Side-chain changes in a nanobody against bacterial ribosomal protein bL17

The nanobody covered a largely helical face of bL17, a protein of the bacterial large ribosomal subunit. A helix bearing both hydrophobic and polar side chains ran through the site, with a strand on one flank and a short, proline-containing loop on the other.

Target sequence: MRHQKVGRKFGREKGQRRAFFKSLAAALVMHGKIKTTLPRAKSLRPYVERLVTYAKIGDKSLALRRVGAVLPKVASKKLVSVIAPKYEERKGGYTRVIKLGRRTGDAAHMAYIEFV

Starting nanobody sequence: QVQLVETGGGLVQPGGSLRLSCTASGFTVKNYIDNWVRQAPGKGLEWLSSIFSGGGSTLYADSVKGRFTISRDNAKNTLYLQMNSLQPDDTAVYFCAKLAVSPNYELSEYWGQGTQVTVSS

A model of the two together, with the target as the first chain:
């Protein structure tokens, strides 16, 4: 992801994607939808969908413990108690990526990622 | 324009401590996550810790849990990483990074320039 820095771009996009996945997942859970680059949204999808799968296990205490290892408490509670129950009958495909075209400036391909 | 500036890096003996600071300027977004990330020589980026706006919830990578403490002074707009029990494997460039969520759901990512930490006899 390209970003603001002291007078120049910091170009470590591949490593940055992985380094931030916990923070990105928390943002998506808390807001339901985020706008980011298309590659980041595509990479984030399987990560977040695995968290939904963990949150769907029937023992709520166990689910909170598993997702709480990677999400802060508020986001974990929302994922287990609000988001995951909507997908009890669904076996994957909990998010979608909506392409938005290119951003002005660096022409990065942009997308929303959101819960279905 | 948003700037993040890290300070506090340097050379330290194994078992020693350092406190890193990251001061933000020009940043006004209410919903954000502050992060510390490091890059050891020849390695990729490793996420270390996050602290969330509102409430101050924290997360730590297993590799640093119990040794490093993330904190934030909101009045000074400054993020801290207290690093204790440093070992040679902690040698890296340490970056602060701020992930902001705007009202239109756009993520903005801000990085500092990094500060070198070297743990060596």
């Amino acid at each position: 992801m390209r970003h603001q820095k002291v007078g120049r771009k910091f170009g470590r996009e591949k490593g940055q994607r992985r380094a931030f996945f916990k923070s990105l997942a928390a943002a998506l859970v808390m807001h339901g939808k985020i706008k980011t680059t298309l590659p980041r949204a595509k990479s984030l999808r399987p990560y977040v969908e695995r968290l939904v799968t963990y949150a769907k296990i029937g023992d709520k205490s166990l689910a909170l413990r598993r997702v709480g290892a990677v999400l802060p408490k508020v986001a974990s509670k929302k994922l287990v108690s609000v988001i995951a129950p909507k997908y009890e009958e669904r076996k994957g495909g909990y998010t979608r990526v909506i392409k938005l075209g290119r951003r002005t400036g660096d022409a990065a391909h942009m997308a929303y990622i959101e819960f279905v | 324009q948003v700037q993040l500036v890290e300070t506090g890096g340097g050379l330290v003996q194994p078992g020693g401590s350092l406190r890193l600071s990251c001061t933000a300027s020009g940043f006004t977004v209410k919903n954000y996550i502050d992060n510390w990330v490091r890059q050891a020589p020849g390695k990729g980026l490793e996420w270390l810790s996050s602290i969330f706006s509102g409430g101050g919830s924290t997360l730590y990578a297993d590799s640093v849990k119990g040794r490093f403490t993330i904190s934030r002074d909101n009045a000074k707009n400054t993020l801290y990483l207290q690093m204790n029990s440093l070992q040679p494997d902690d040698t890296a460039v340490y970056f602060c990074a701020k992930l902001a969520v705007s009202p239109n759901y756009e993520l903005s990512e801000y990085w500092g320039q990094g500060t070198q930490v070297t743990v060596s006899s």

Residues are numbered sequentially along each chain, not by an antibody scheme. All structures and binding changes came from a model's prediction of each variant's interface, and none was measured.

In the starting design, binder residues from the framework and all three CDR loops lay against the target helix around Phe20 and Ser23. CDR2 reached the target loop at Leu71 and Pro72. CDR3 followed the target strand from Lys33 to Lys35, and its Glu109 formed a salt bridge with target Arg40.

Design 1. Arginine in place of Asn104, in CDR3, was predicted to be neutral. The asparagine only grazed target Tyr112, and the longer, positively charged arginine did the same. Binder Leu99 traded target Ser23 and Leu24 for Phe20 with no evident net effect, and the starting design was kept.

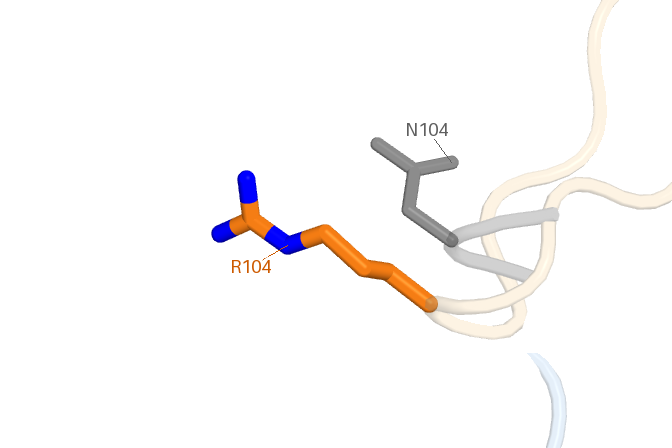
Arginine (orange) in place of binder Asn104 (gray), with no target residue, blue in other close-ups, near enough to draw. Dashes in these pictures mark polar contacts in a single prediction; the text follows the consensus of the predictions, so the two can differ.

Design 2. With valine in place of Ser57, in CDR2, computed binding went down. Valine rested against target Pro72, which serine had hardly reached, but the binder shifted. Binder Val37, Leu99 and Glu109 lost contact with target Ala19, Leu24 and Phe20, respectively, although Leu99 picked up Phe20. The local hydrophobic gain apparently did not repay the disturbance elsewhere.

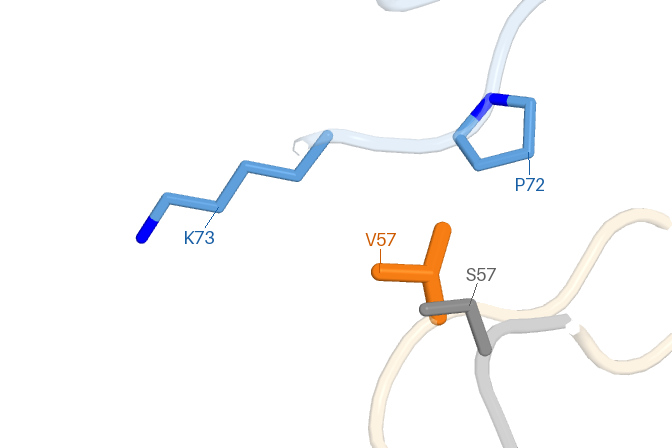
Valine in place of binder Ser57, with target Pro72 and Lys73.

Design 3. Phenylalanine in place of Val29, in CDR1, left predicted binding about the same. Neither side chain made a consistent contact with the target, so the added ring seemingly had nothing to act on. A residue can belong to a CDR without being part of the interface.

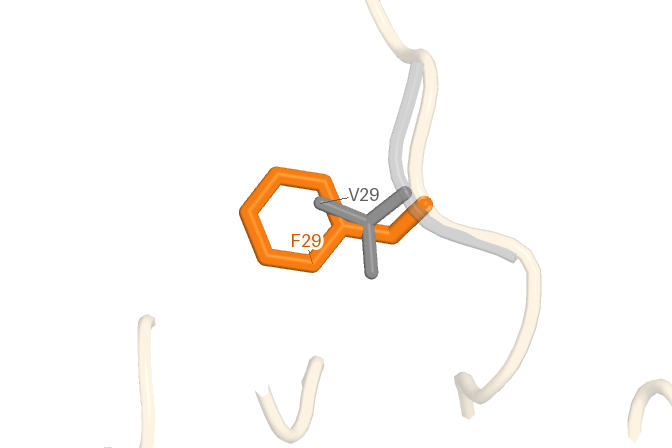
Phenylalanine in place of binder Val29, with no target residue near enough to draw.

Design 4. Tryptophan in place of Leu99, in CDR3, made a far poorer predicted binder. Leucine had fitted against Ser23 and Leu24 on the target helix. The variant could not be placed reliably on the target, so its contacts are unknown. The rigid double ring may have been too large for this central spot.

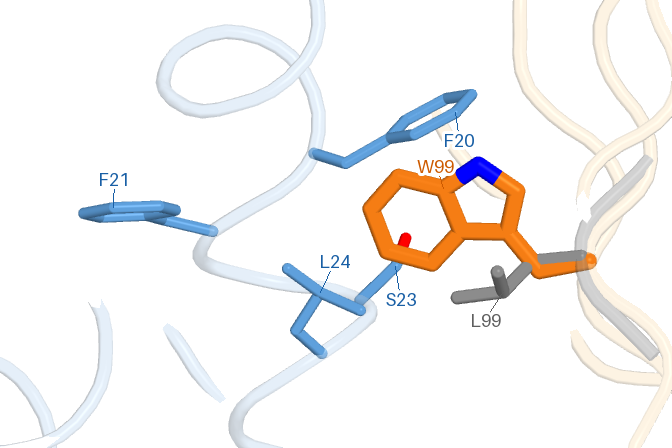
Tryptophan in place of binder Leu99, overlaid on the earlier pose, with target Phe20, Phe21, Ser23 and Leu24.

Design 5. With arginine in place of Glu106, in CDR3, the modelled interaction got weaker. Glutamate had lain against target Lys35, whereas arginine brought a positive charge close to target Arg103. Binder Val37 also lost target Ala19. Repulsion is the likely cause, since this basic patch should suit an acidic side chain better.

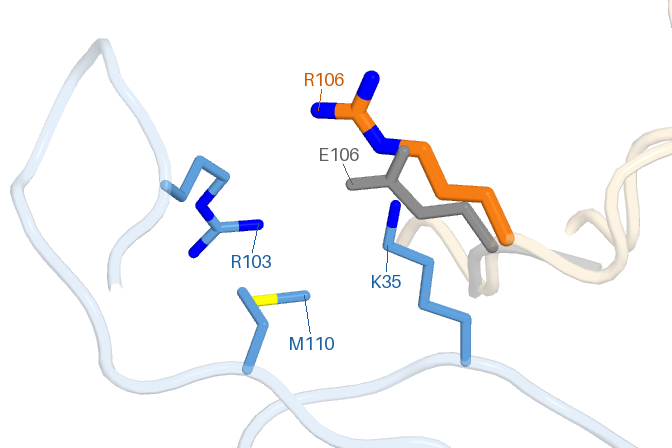
Arginine in place of binder Glu106, with target Lys35, Arg103 and Met110.

Design 6. Isoleucine in place of Gly54, in CDR2, left computed binding essentially unchanged. Neither residue engaged the target steadily. Elsewhere, binder Asn31 gained a hydrogen bond to target His31, binder Ser57 met target Pro72, and binder Glu106 formed a salt bridge with target Lys35, while binder Trp111 lost target Gln16. These rearrangements brought no net advantage, and the change was not kept.

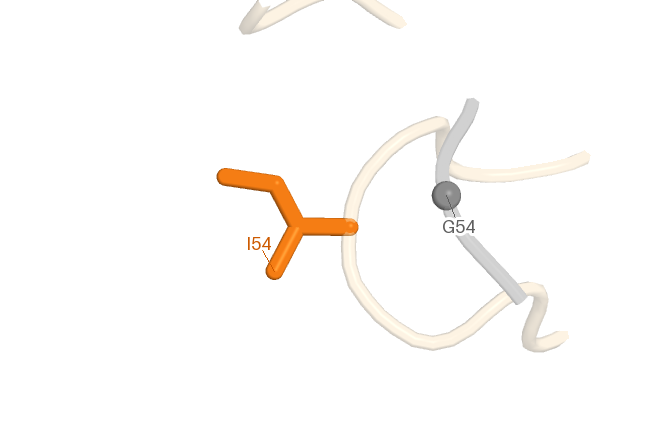
Isoleucine in place of binder Gly54, with no target residue near enough to draw.

Design 7. Phenylalanine in place of Asn35, in CDR1, was predicted to be deleterious. Asparagine had both touched target Phe20 and hydrogen-bonded to target Ser23. The ring preserved the first contact but could not supply the second, and the binder moved. A new hydrogen bond from binder Ser57 to the backbone of target Val74 apparently failed to compensate.

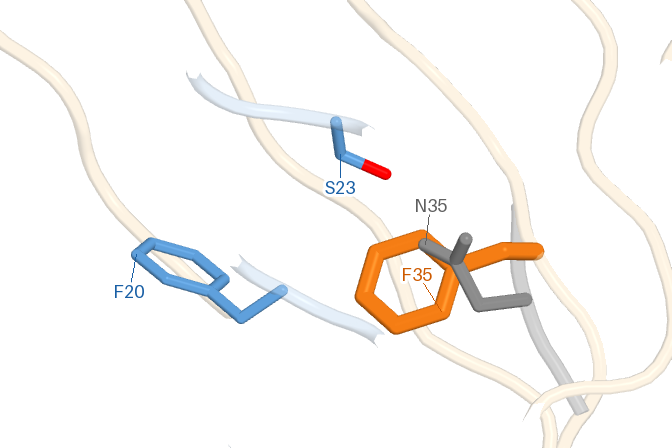
Phenylalanine in place of binder Asn35, with target Phe20 and Ser23.

Design 8. With asparagine in place of Leu107, in CDR3, predicted binding was weaker. Leucine had packed against target Ile34 while its backbone hydrogen-bonded to that of target Lys35. Asparagine gave up both for a hydrogen bond and contact with target Thr36, and the binder settled differently, rearranging other contacts. The two side chains are similar in size, which suggests that leucine's hydrophobic character helped hold CDR3 along the strand.

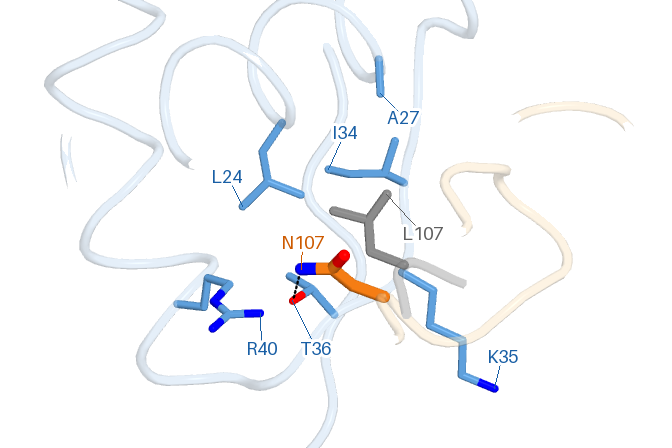
Asparagine in place of binder Leu107, with target residues including Ile34, Lys35 and Thr36.

Design 9. Tryptophan in place of Leu59, in CDR2, made a better predicted binder. Leucine had covered target Val70, Leu71 and Pro72. Tryptophan kept Pro72, reached Ala26 on the target helix and hydrogen-bonded to the Val70 backbone, so bridging helix and loop may have helped in this setting. Binder Phe52, Ser57 and Glu106 also gained contacts with target Met30, Val74 and Arg103, respectively, though binder Val37 lost target Ala19. This became the best design so far.

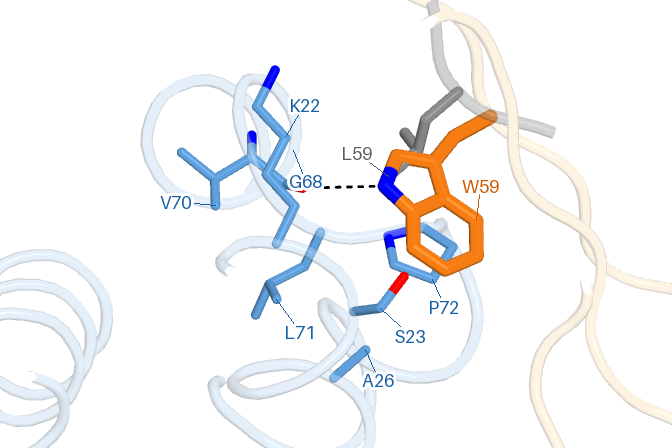
Tryptophan in place of binder Leu59, with target residues including Ala26, Val70, Leu71 and Pro72.

Design 10. Tyrosine in place of Val29, in CDR1, was predicted to be neutral relative to design 9. Like phenylalanine before it, tyrosine found no lasting partner on the target. Binder Asn31, Ile33 and Phe52 lost some packing without apparent cost, and valine was retained.

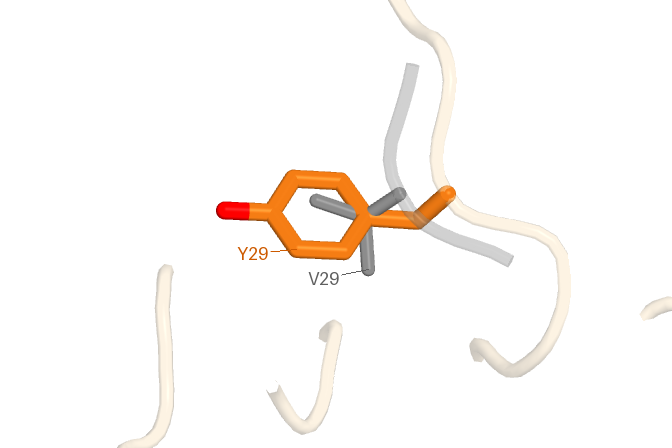
Tyrosine in place of binder Val29, with no target residue near enough to draw.

Design 11. With methionine in place of Ile33, in CDR1, computed binding went down. Isoleucine had touched target Ser23 and Ala27, but methionine kept only Ser23. The binder shifted, its Trp47 leaving target Lys22 and its Trp59 losing the hydrogen bond to target Val70. The compact, branched isoleucine probably seated the binder better on the helix.

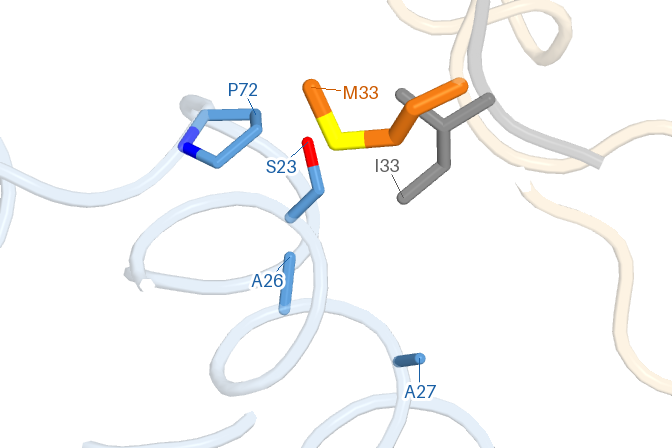
Methionine in place of binder Ile33, with target Ser23, Ala26, Ala27 and Pro72.

Design 12. With methionine in place of Ser50, in CDR2, the modelled interaction got stronger. In design 9, the serine had only brushed target Ser23. Methionine lay against target Lys22, Ser23 and Pro72, plausibly filling space between helix and loop with its flexible, nonpolar chain. Neighbouring contacts were both gained and lost, with binder Phe52 now reaching target Ala75. Carrying Met50 and Trp59, this became the best design so far.

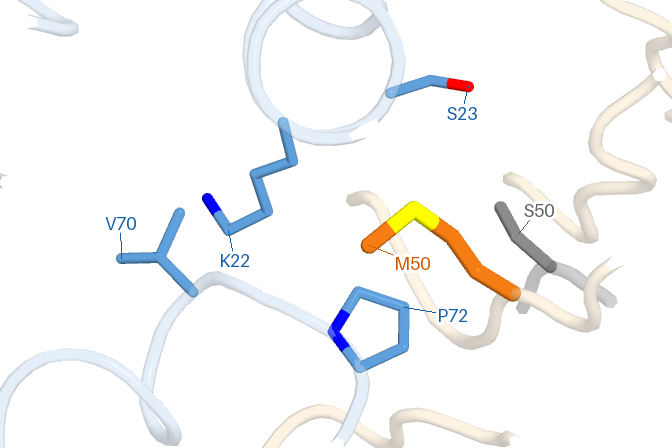
Methionine in place of binder Ser50, with target Lys22, Ser23, Val70 and Pro72.

Design 13. Aspartate in place of Met50 made a poorer predicted binder than design 12. The short, charged side chain scarcely reached target Ser23 and Pro72 and formed no salt bridge with target Lys22. Binder Phe52 also lost target Ala75. As with serine, the space that methionine occupied was probably left underfilled.

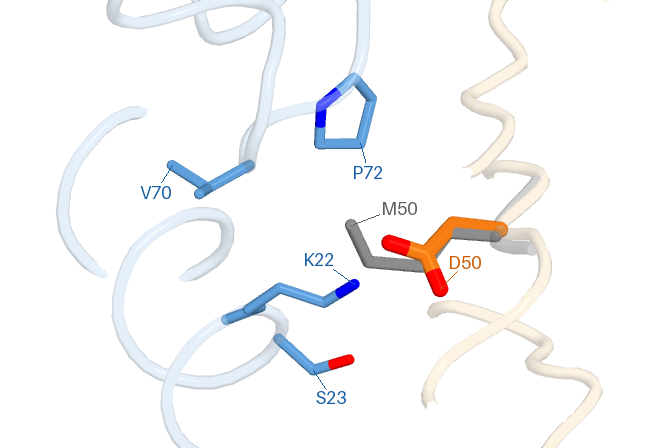
Aspartate in place of binder Met50, with target Lys22, Ser23, Val70 and Pro72.

Design 14. Alanine in place of Ser57, in CDR2, was predicted to be deleterious. In design 12, serine touched target Val74 and hydrogen-bonded to its backbone. Alanine kept the contact but lost the bond, and binder Phe52 parted from target Ala75. Together with the earlier valine, this suggests that a small polar side chain suited the edge of the loop better than a nonpolar one.

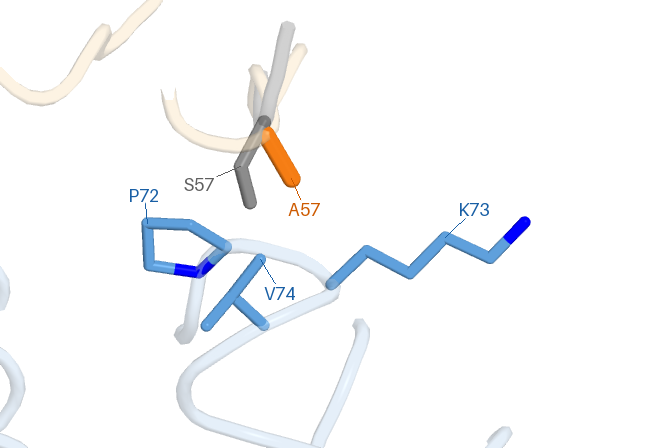
Alanine in place of binder Ser57, with target Pro72, Lys73 and Val74.

Design 15. With tyrosine in place of Leu107, in CDR3, computed binding went down sharply. The ring lay against target Leu24 and Thr36, and both the packing with target Ile34 and the backbone hydrogen bond with target Lys35 disappeared. Asparagine had lost the same interactions, so pairing with the strand seemed to depend on leucine's shape as well as its hydrophobicity.

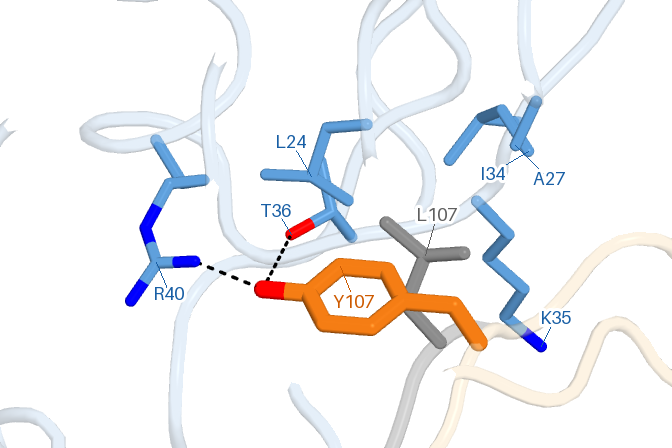
Tyrosine in place of binder Leu107, with target residues including Leu24, Ile34, Lys35 and Thr36.

Design 16. With glutamine in place of Met50, predicted binding was far weaker. Glutamine touched target Pro72 and hydrogen-bonded to target Ser23, but no longer packed against target Lys22. It is about as long as methionine, so the cost of burying a polar amide may have outweighed the new bond. The contacts do not explain why the drop was larger than with aspartate.

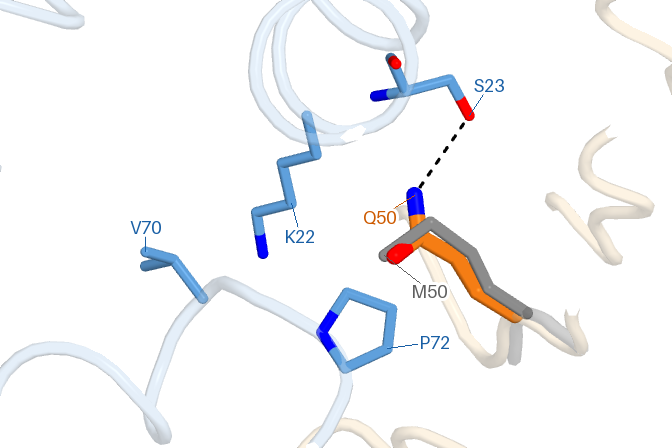
Glutamine in place of binder Met50, with target Lys22, Ser23, Val70 and Pro72.

Design 17. Leucine in place of Trp59, which restored the starting residue, was predicted to be beneficial relative to design 12 and was kept. Leucine held the contacts from target Ala69 to Pro72, giving up target Lys22 and hydrogen bonds to the backbone of target Gly68 and Ala69. Binder Ile33 and Val37 regained target Ser23 and Ala19, while binder Trp47 and Met50 lost target Phe20 and Ser23. Tryptophan had been favored alongside Ser50, but with Met50 between helix and loop, the smaller leucine may have fitted more comfortably.

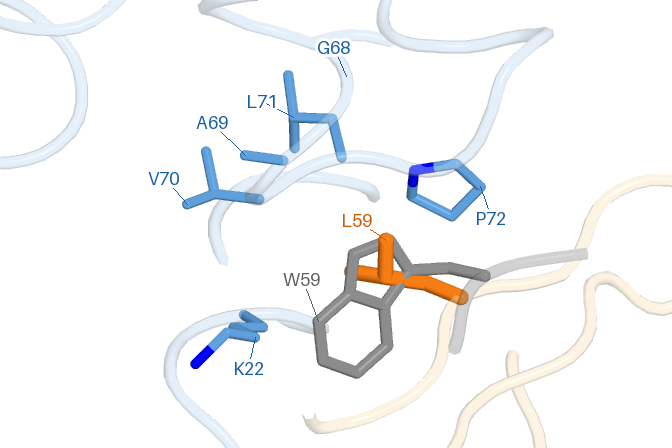
Leucine in place of binder Trp59, with target Lys22 and Gly68 through Pro72.

Design 17 was the best overall, a far better predicted binder than the start, with a confidently modelled interface. Its only difference from the starting sequence was methionine in place of Ser50, so the net gain belonged to that change.

Final nanobody sequence: QVQLVETGGGLVQPGGSLRLSCTASGFTVKNYIDNWVRQAPGKGLEWLSMIFSGGGSTLYADSVKGRFTISRDNAKNTLYLQMNSLQPDDTAVYFCAKLAVSPNYELSEYWGQGTQVTVSS

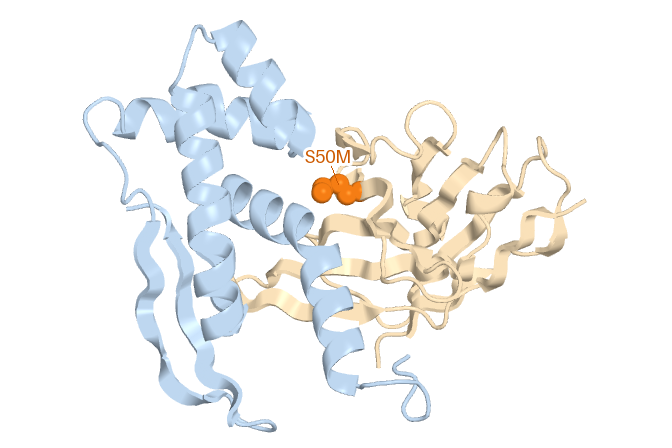
The final complex, with the target pale blue, the binder pale orange and methionine in place of Ser50 as orange spheres.

Against this target, the predictions favored a long, flexible, nonpolar side chain at binder position 50, between target Lys22 and Pro72, where methionine outdid serine, aspartate and glutamine. Alongside it, they preferred leucine at position 59 on the target loop and serine at position 57 to hydrogen-bond with the target backbone. On the target helix, they favored the binder's branched Ile33, hydrogen-bonding Asn35 and moderately sized Leu99. Along the target strand, they favored binder Leu107 against target Ile34, and the acidic binder Glu106 near target Lys35 and Arg103. Binder Phe52, Tyr105, Glu109 and Trp111 also formed part of the modelled interface, but were never varied.

The predictions argued against aromatic bulk at binder positions 35, 99 and 107, polar side chains at 50 and 107, nonpolar ones at 57, and positive charge at 106. They were indifferent to the changes tried at positions 29, 54 and 104, which had little or no contact with the target.